Client: The target is Mini-ribonuclease 3 from Eubacteriales: MKETIMNKNIQALLACNKEILNHKATEYSPLALAYIGDGVYEIFVRTYVINKGNAPVNKMHKASRELVRAETQAKIYHSIEKQLTEEETNVLRRGRNAKSISVPKNADMTQYRHATGLEALIGYLYIKGEIERINELINLGLMGLSNEV
The starting antibody Fv, numbered sequentially along each chain, is: VH: DVQLQESGPSLVKPSQTLSLTCSVTGDSLTSNRSSWIRKFPGNRLEYMGFVDGNGDPYYNPSLKSRISITRDTSKNQYYLDLNSVTTEDTATYYCANGYTYYWGQGTLVTVSA VL: DIVLTQSPATLSVTPGNSVSLSCRASQSVRQNLHWYQQKSHESPRLLIKYVNLLMSGIPSRFSGSGSGTDFTLSINSVETEDFGMYFCQQDYSENPTFGGGTKLEIK

In silico complex, binder last:
Amino acid sequence: MKETIMNKNIQALLACNKEILNHKATEYSPLALAYIGDGVYEIFVRTYVINKGNAPVNKMHKASRELVRAETQAKIYHSIEKQLTEEETNVLRRGRNAKSISVPKNADMTQYRHATGLEALIGYLYIKGEIERINELINLGLMGLSNEV
Amino acid sequence: DVQLQESGPSLVKPSQTLSLTCSVTGDSLTSNRSSWIRKFPGNRLEYMGFVDGNGDPYYNPSLKSRISITRDTSKNQYYLDLNSVTTEDTATYYCANGYTYYWGQGTLVTVSA
Amino acid sequence: DIVLTQSPATLSVTPGNSVSLSCRASQSVRQNLHWYQQKSHESPRLLIKYVNLLMSGIPSRFSGSGSGTDFTLSINSVETEDFGMYFCQQDYSENPTFGGGTKLEIK
Repeated sequence: MKETIMNKNIQALLACNKEILNHKATEYSPLALAYIGDGVYEIFVRTYVINKGNAPVNKMHKASRELVRAETQAKIYHSIEKQLTEEETNVLRRGRNAKSISVPKNADMTQYRHATGLEALIGYLYIKGEIERINELINLGLMGLSNEV
Repeated sequence: DVQLQESGPSLVKPSQTLSLTCSVTGDSLTSNRSSWIRKFPGNRLEYMGFVDGNGDPYYNPSLKSRISITRDTSKNQYYLDLNSVTTEDTATYYCANGYTYYWGQGTLVTVSA
Repeated sequence: DIVLTQSPATLSVTPGNSVSLSCRASQSVRQNLHWYQQKSHESPRLLIKYVNLLMSGIPSRFSGSGSGTDFTLSINSVETEDFGMYFCQQDYSENPTFGGGTKLEIK
């Protein structure tokens, strides 16, 4: 996989924020990891969407909304699960098994928990500065989605 | 493209510290893990450890008391220090980035009195 | 540590024939099993990632299979450029490990 503009921009964003992080990735709760991982995943998705072309904003919102849905994140979870390290698998499962105080209405609980697991893993890797690993995993997951078509 | 190059002494005396540098171009140390791997005579490979993109090190348990992996992000370099070497540490030392996508050319280090 | 046992240690083959190289893990590594080639005077080169994902620029005569504890690298119609050392590697555990290698040599 070639390094993309997406990877360079995310690296710059991390450089701005690394001096603020006071805790190791292992010290955050699974839900805290999912909290930050939700944002990181969104940045990757929106970058992917905007790179497809300068479409009207409403079409870009619709495309990114499809990729951030719990259903899609659950599919990515399953697509990459067997390619994770033991450490990554533990984080993924702790996020999946974490009890949330708030659950979206009409959510499939299995899909929601798997989406939370994916986000926790992404948040974990983000705090560890493993941006290239996040890129690899998201691309493997996106490749898996394409094969379902 | 990403390139890695090892540098340092080719000969180290027993009980001294082996110190190597890996110079990286085409990638940032703050977005990837940076690894050291060595190959012994007889073709056995050993993963020595890494420093992650946040600067935290992780070491092979067999080396944990003797190894240090550090970095200097302003120079885009990372380092291996292996203390108290013996002749059994004679090996070709490689730096590698990420999940071992790119390897340096390797540098042979001989530990001999 | 997860021990990877490669067999055979040496495999002699006439160019044009096909071969299979074995890697067995002491415990499951899921799909976190990768294959490297090292020719004389060169650095290791990643051939296959995640059991069966062929890296860019690697000839299609290389393929991988397996899961869990038993893995195979296959080379269909070996060419003279294929001779050298082959290593499997797992990075599932916190301490990544390599197999002892298989030397592929001309018969």

Consultant: All structures here are models of target and binder together, and the binding outcomes are predicted from them, not measured.

Client: What does HC Ser28Pro + HC Tyr58Trp + LC Tyr50Ile do?

Consultant: Predicted binding is greatly reduced. Originally, HC Ser28 grazes target Gln11, HC Tyr58 hydrogen-bonds to target Lys128, and LC Tyr50 lies against target Gln83, Glu136 and Leu140 while hydrogen-bonding to Arg133. The variant has no reliable modeled position, so no change can be singled out. The starting design remains our reference.

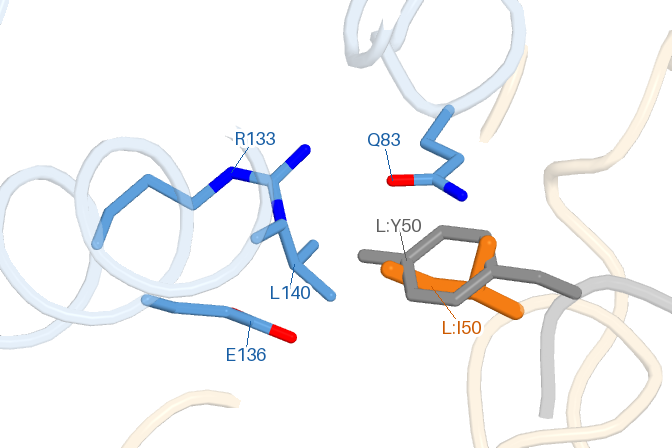
LC Tyr50Ile near target Gln83, Arg133, Glu136 and Leu140, with the old side chain gray, the new one orange and target residues blue. These views use one predicted model apiece and draw its polar contacts as dashes; the text counts only contacts that most of the models share.

Client: And HC Leu29Ile?

Consultant: It underperforms badly in silico, and the model cannot place it confidently. This CDR-H1 leucine makes no consistent target contact, so contacts offer no explanation. Isoleucine branches closer to the backbone and might distort the loop.

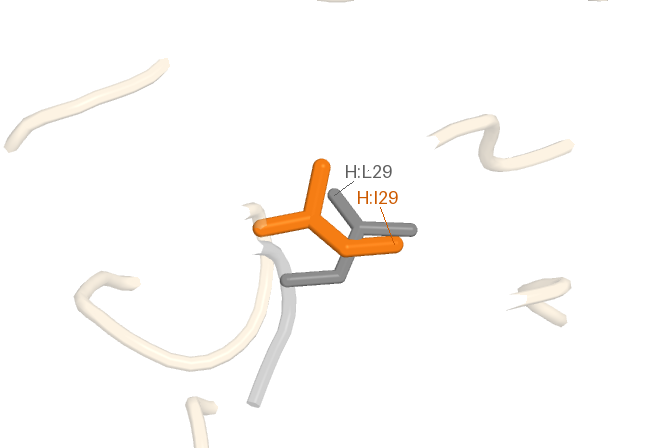
HC Leu29Ile overlaid on the reference pose, with no target residue close enough to draw.

Client: What about LC Tyr92Phe?

Consultant: Predicted binding is improved, and this becomes the reference. Both rings rest against target Thr85 and Glu86, with the same backbone hydrogen bond from CDR-L3 to Glu86. Perhaps losing the hydroxyl avoids shielding an unpaired polar group from water, though the contacts show no difference.

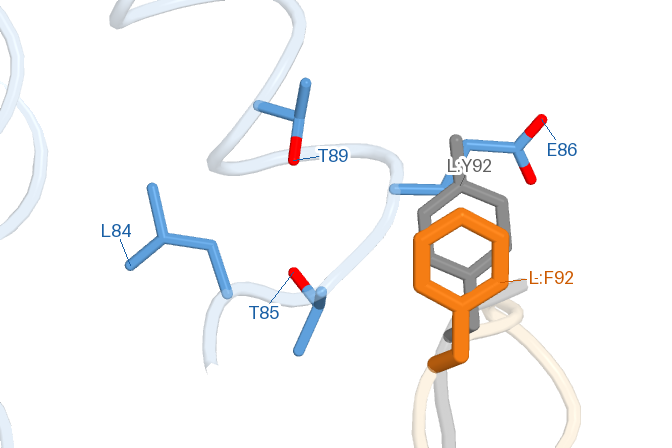
LC Tyr92Phe beside target Leu84, Thr85, Glu86 and Thr89.

Client: How does HC Ser31Gly + LC Tyr50His + LC Ser93Leu fare?

Consultant: It is predicted to impair binding. HC Gly31 keeps the backbone bonds to target Ile131 and Glu132 but loses serine's packing against Ile131. LC His50 retains only target Gln83, giving up Arg133, Glu136 and Leu140. LC Leu93 packs against target Glu86, which serine only brushed. The losses plausibly outweigh that gain, but their shares are unknown.

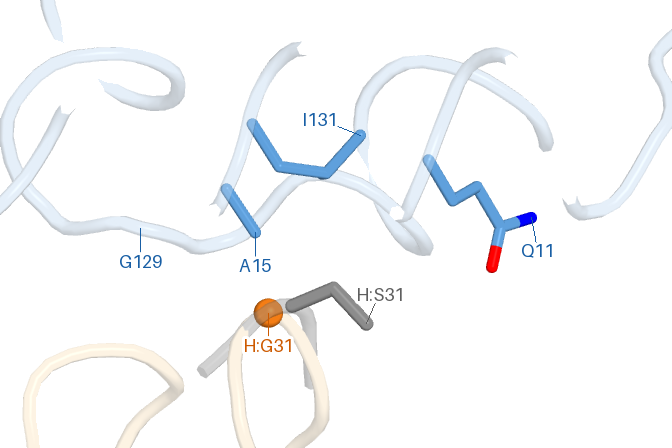
HC Ser31Gly near target Gln11, Ala15, Gly129 and Ile131.

Client: What happens with HC Tyr101His?

Consultant: Predicted binding is essentially unchanged, so the reference stands. In CDR-H3, the tyrosine skims target Met1 and the histidine skims target Glu136. Neither seems to contribute much.

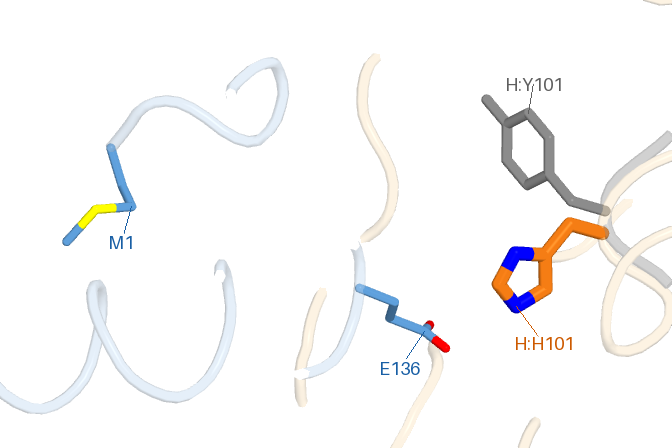
HC Tyr101His with target Met1 and Glu136.

Client: And HC Arg33Asn?

Consultant: This is predicted to destabilize the complex severely, leaving no dependable pose. The CDR-H1 arginine lies against target Glu130 and forms a salt bridge with it. Asparagine is shorter and neutral, so it probably cannot replace that pairing.

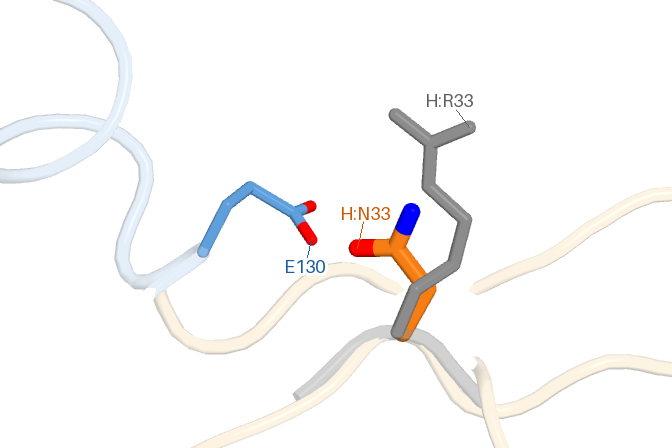
HC Arg33Asn overlaid on the reference pose beside target Glu130.

Client: What does LC Asn32Tyr do?

Consultant: Predicted binding is sharply reduced, and the placement becomes uncertain. The CDR-L1 asparagine nestles against target Gln83 and hydrogen-bonds to its backbone. A bulky ring likely cannot fit where a small amide approaches the main chain so closely.

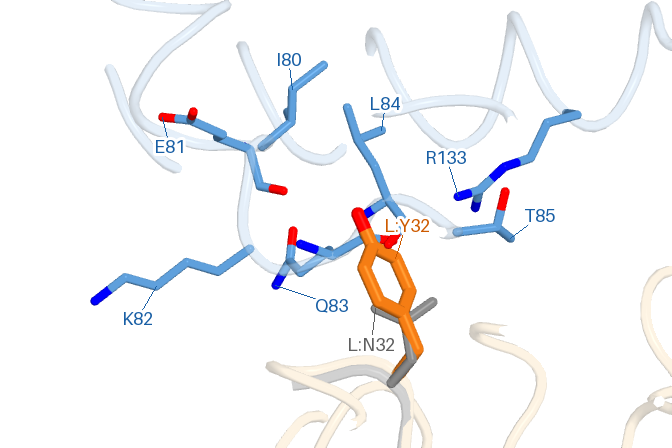
LC Asn32Tyr overlaid on the reference pose near target Ile80 through Thr85 and Arg133.

Client: How about HC Arg33Ile + HC Gly53Asp + LC Phe92Asp?

Consultant: The variant underperforms heavily in silico, with no trustworthy pose. It removes the HC Arg33 salt bridge, adds a side chain where HC Gly53 makes backbone bonds to target Lys18 and Lys128, and replaces the ring beside target Glu86 with a like charge. Any of these could be responsible.

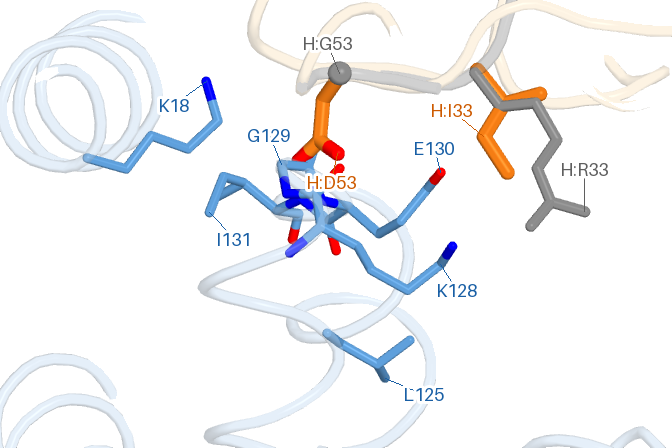
HC Gly53Asp + HC Arg33Ile overlaid on the reference pose near target Lys18, Lys128, Gly129 and Glu130.

Client: What about LC Phe92Trp?

Consultant: Predicted binding stays level, so phenylalanine is kept. Tryptophan preserves the old contacts and also reaches target Leu84 and Thr89. Meanwhile, hydrogen bonds from LC Arg30 to target Thr89 and LC Tyr50 to target Glu136 disappear, perhaps offsetting the extra surface.

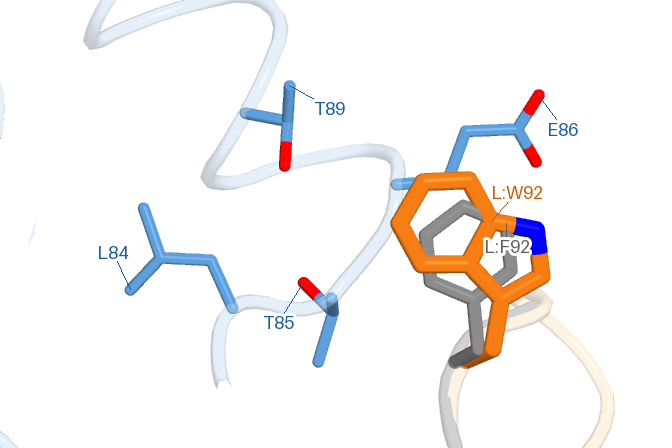
LC Phe92Trp against target Leu84, Thr85, Glu86 and Thr89.

Client: And HC Arg33Gly?

Consultant: It is predicted to impair binding drastically, with no settled pose. Glycine offers neither packing nor charge to target Glu130. Together with the asparagine result, this suggests the site needs arginine's reach and positive charge.

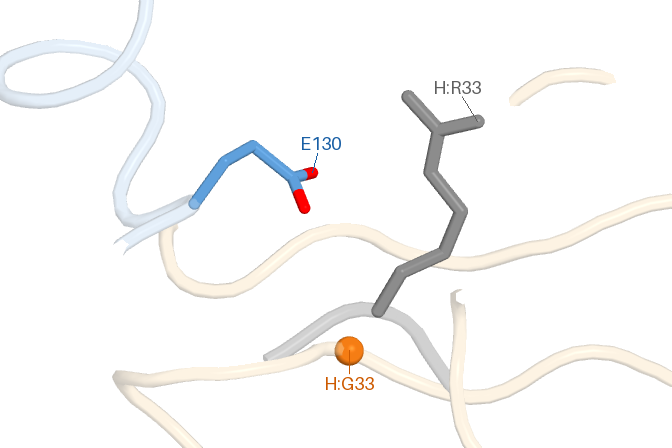
HC Arg33Gly overlaid on the reference pose beside target Glu130.

Client: What comes of HC Asn54Lys + HC Tyr99Ser + LC Phe92Leu?

Consultant: Predicted binding is about the same, and nothing is carried forward. HC Lys54 keeps asparagine's contacts with target Lys128 and adds a hydrogen bond to the target His23 backbone. HC Ser99 trades packing on target Arg133 and a bond to Glu130 for a bond to Glu132. LC Leu92 preserves phenylalanine's contacts. These positions appear tolerant, although gains could mask losses.

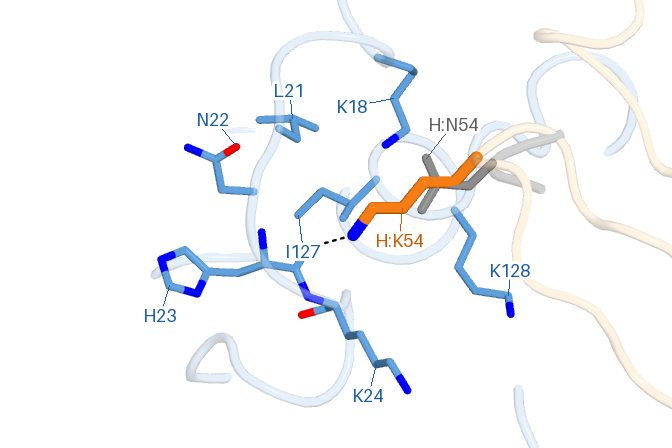
HC Asn54Lys near target Lys18, His23, Ile127 and Lys128.

Client: What does HC Gly53Asn do?

Consultant: Predicted binding is reduced. Asparagine engages target Gly129 in place of glycine's backbone bonds to target Lys18 and Lys128, and HC Ser31 loses its hold on target Ile131 and Glu132. A side chain at this CDR-H2 position seems to displace the neighboring loop.

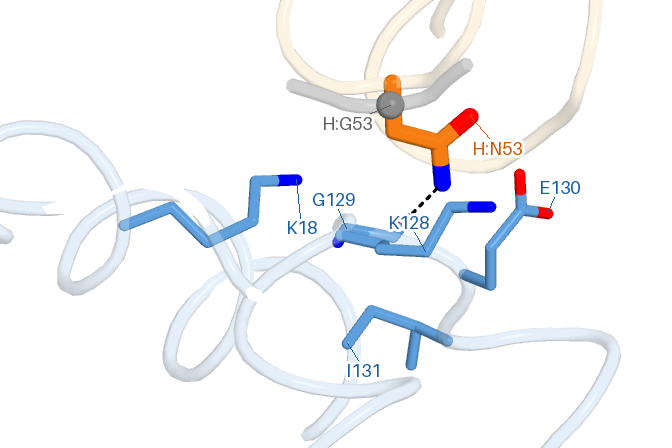
HC Gly53Asn near target Lys18 and Lys128 through Ile131.

Client: How does HC Tyr101His + LC Gln31Ala + LC Asp91Gln fare?

Consultant: It outperforms the reference in silico and replaces it. LC Ala31 keeps glutamine's packing and backbone bond with target Lys82, while LC Gln91, like aspartate, only brushes target Thr85. LC Asn32 loses packing on target Gln83 but gains a bond to the Leu84 backbone. HC His101 remains peripheral and was neutral alone. Trimming a flexible side chain or removing a negative charge near an acidic patch may help, but neither is isolated.

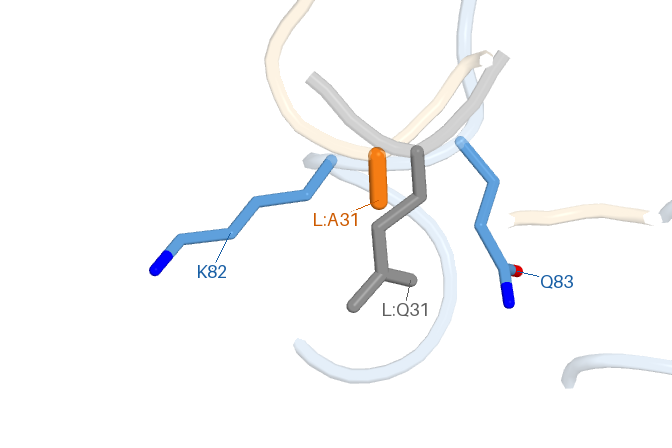
LC Gln31Ala beside target Lys82 and Gln83.

Client: And HC Ser28Phe?

Consultant: Predicted binding holds steady, so serine stays. Packing shifts from target Gln11 to Ala12 along the same helix, apparently an even exchange.

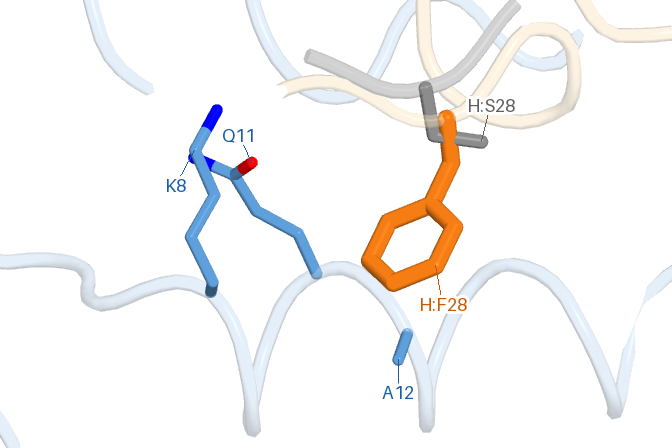
HC Ser28Phe near target Lys8, Gln11 and Ala12.

Client: What about HC Asp27Ser + HC Tyr99Trp + LC Tyr50Lys?

Consultant: It is predicted to destabilize the complex greatly. HC Ser27 removes a like charge near target Glu132, and HC Trp99 extends its contacts beyond target Arg133 to Thr85 and Glu130. However, LC Lys50 loses target Glu136 and Leu140 and puts positive charge beside Arg133, while CDR-L1 loses packing on target Lys82. The lysine is a plausible cause, though not tested alone.

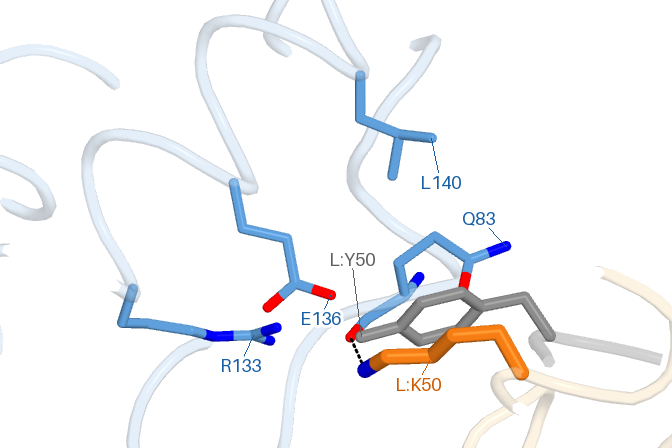
LC Tyr50Lys near target Gln83, Arg133, Glu136 and Leu140.

Client: What happens with LC Ala31Ile?

Consultant: This variant underperforms in silico. Isoleucine packs against target Gln83 as well as Lys82, but the backbone bond to Lys82 disappears, and LC Tyr50 loses target Glu136. Glutamine and alanine both kept that backbone bond, so branching near the main chain may be the obstacle.

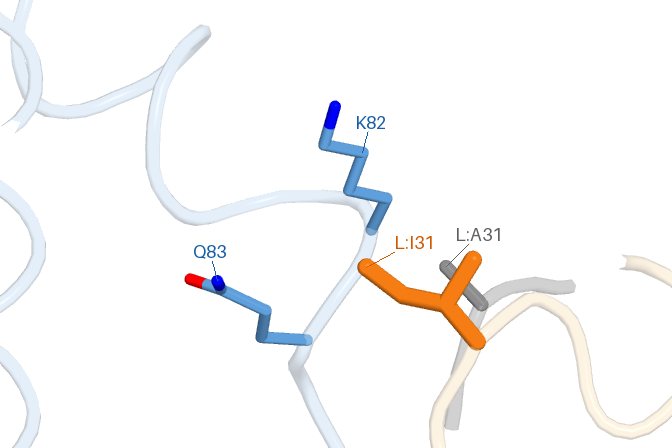
LC Ala31Ile beside target Lys82 and Gln83.

Client: And HC Ser31Thr + LC Leu53Ile + LC Gln91Arg?

Consultant: Predicted binding is effectively unchanged, and the reference is retained. HC Thr31 reproduces serine's contacts with target Gln11, Ile131 and Glu132. LC positions 53 and 91 stay at the margins, near target Leu140 and Thr85 respectively.

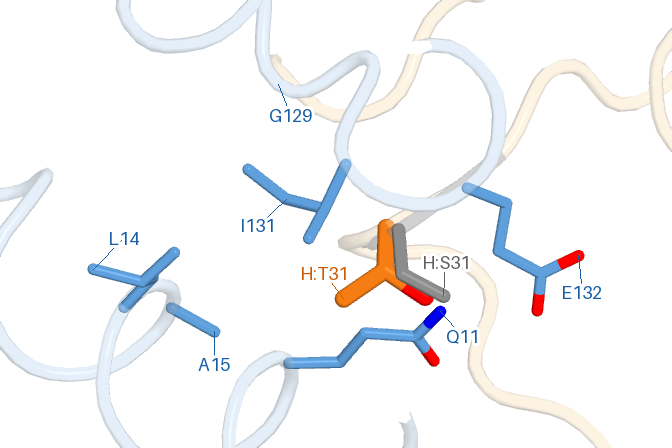
HC Ser31Thr near target Gln11, Leu14, Ile131 and Glu132.

Client: Which design comes out best?

Consultant: The one carrying HC Tyr101His + LC Gln31Ala + LC Asp91Gln + LC Tyr92Phe. Its predicted binding is greatly improved over the start, and its interface is modeled with confidence. The sequence is: VH: DVQLQESGPSLVKPSQTLSLTCSVTGDSLTSNRSSWIRKFPGNRLEYMGFVDGNGDPYYNPSLKSRISITRDTSKNQYYLDLNSVTTEDTATYYCANGYTHYWGQGTLVTVSA VL: DIVLTQSPATLSVTPGNSVSLSCRASQSVRANLHWYQQKSHESPRLLIKYVNLLMSGIPSRFSGSGSGTDFTLSINSVETEDFGMYFCQQQFSENPTFGGGTKLEIK

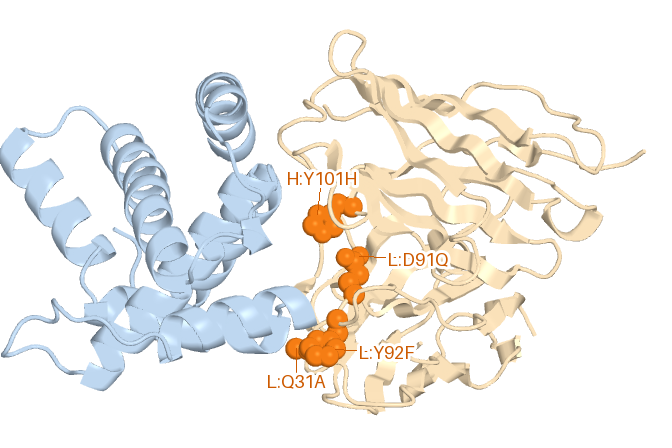
The whole final complex, with the target pale blue, the binder pale orange and side chains differing from the start as orange spheres.

Client: So what does this target want from a binder?

Consultant: The predictions favor a close fit to two stretches of its backbone. Along target Lys128 to Glu132, they favor HC Arg33 pairing with Glu130, glycine at HC 53, and serine or threonine at HC 31. Along target Lys82 to Glu86, they favor the small amide of LC Asn32, alanine at LC 31, and a hydrophobic side chain such as phenylalanine at LC 92.

LC Tyr50 spans target Gln83, Arg133, Glu136 and Leu140 and looks worth keeping, although it was only replaced alongside other changes. HC Leu29 also appears necessary despite lacking steady target contact.

Avoid removing the HC Arg33 charge, adding bulk at HC 53 or LC 32, or branching near the backbone at LC 31. In these models, extra side-chain contact does not compensate for lost backbone hydrogen bonds.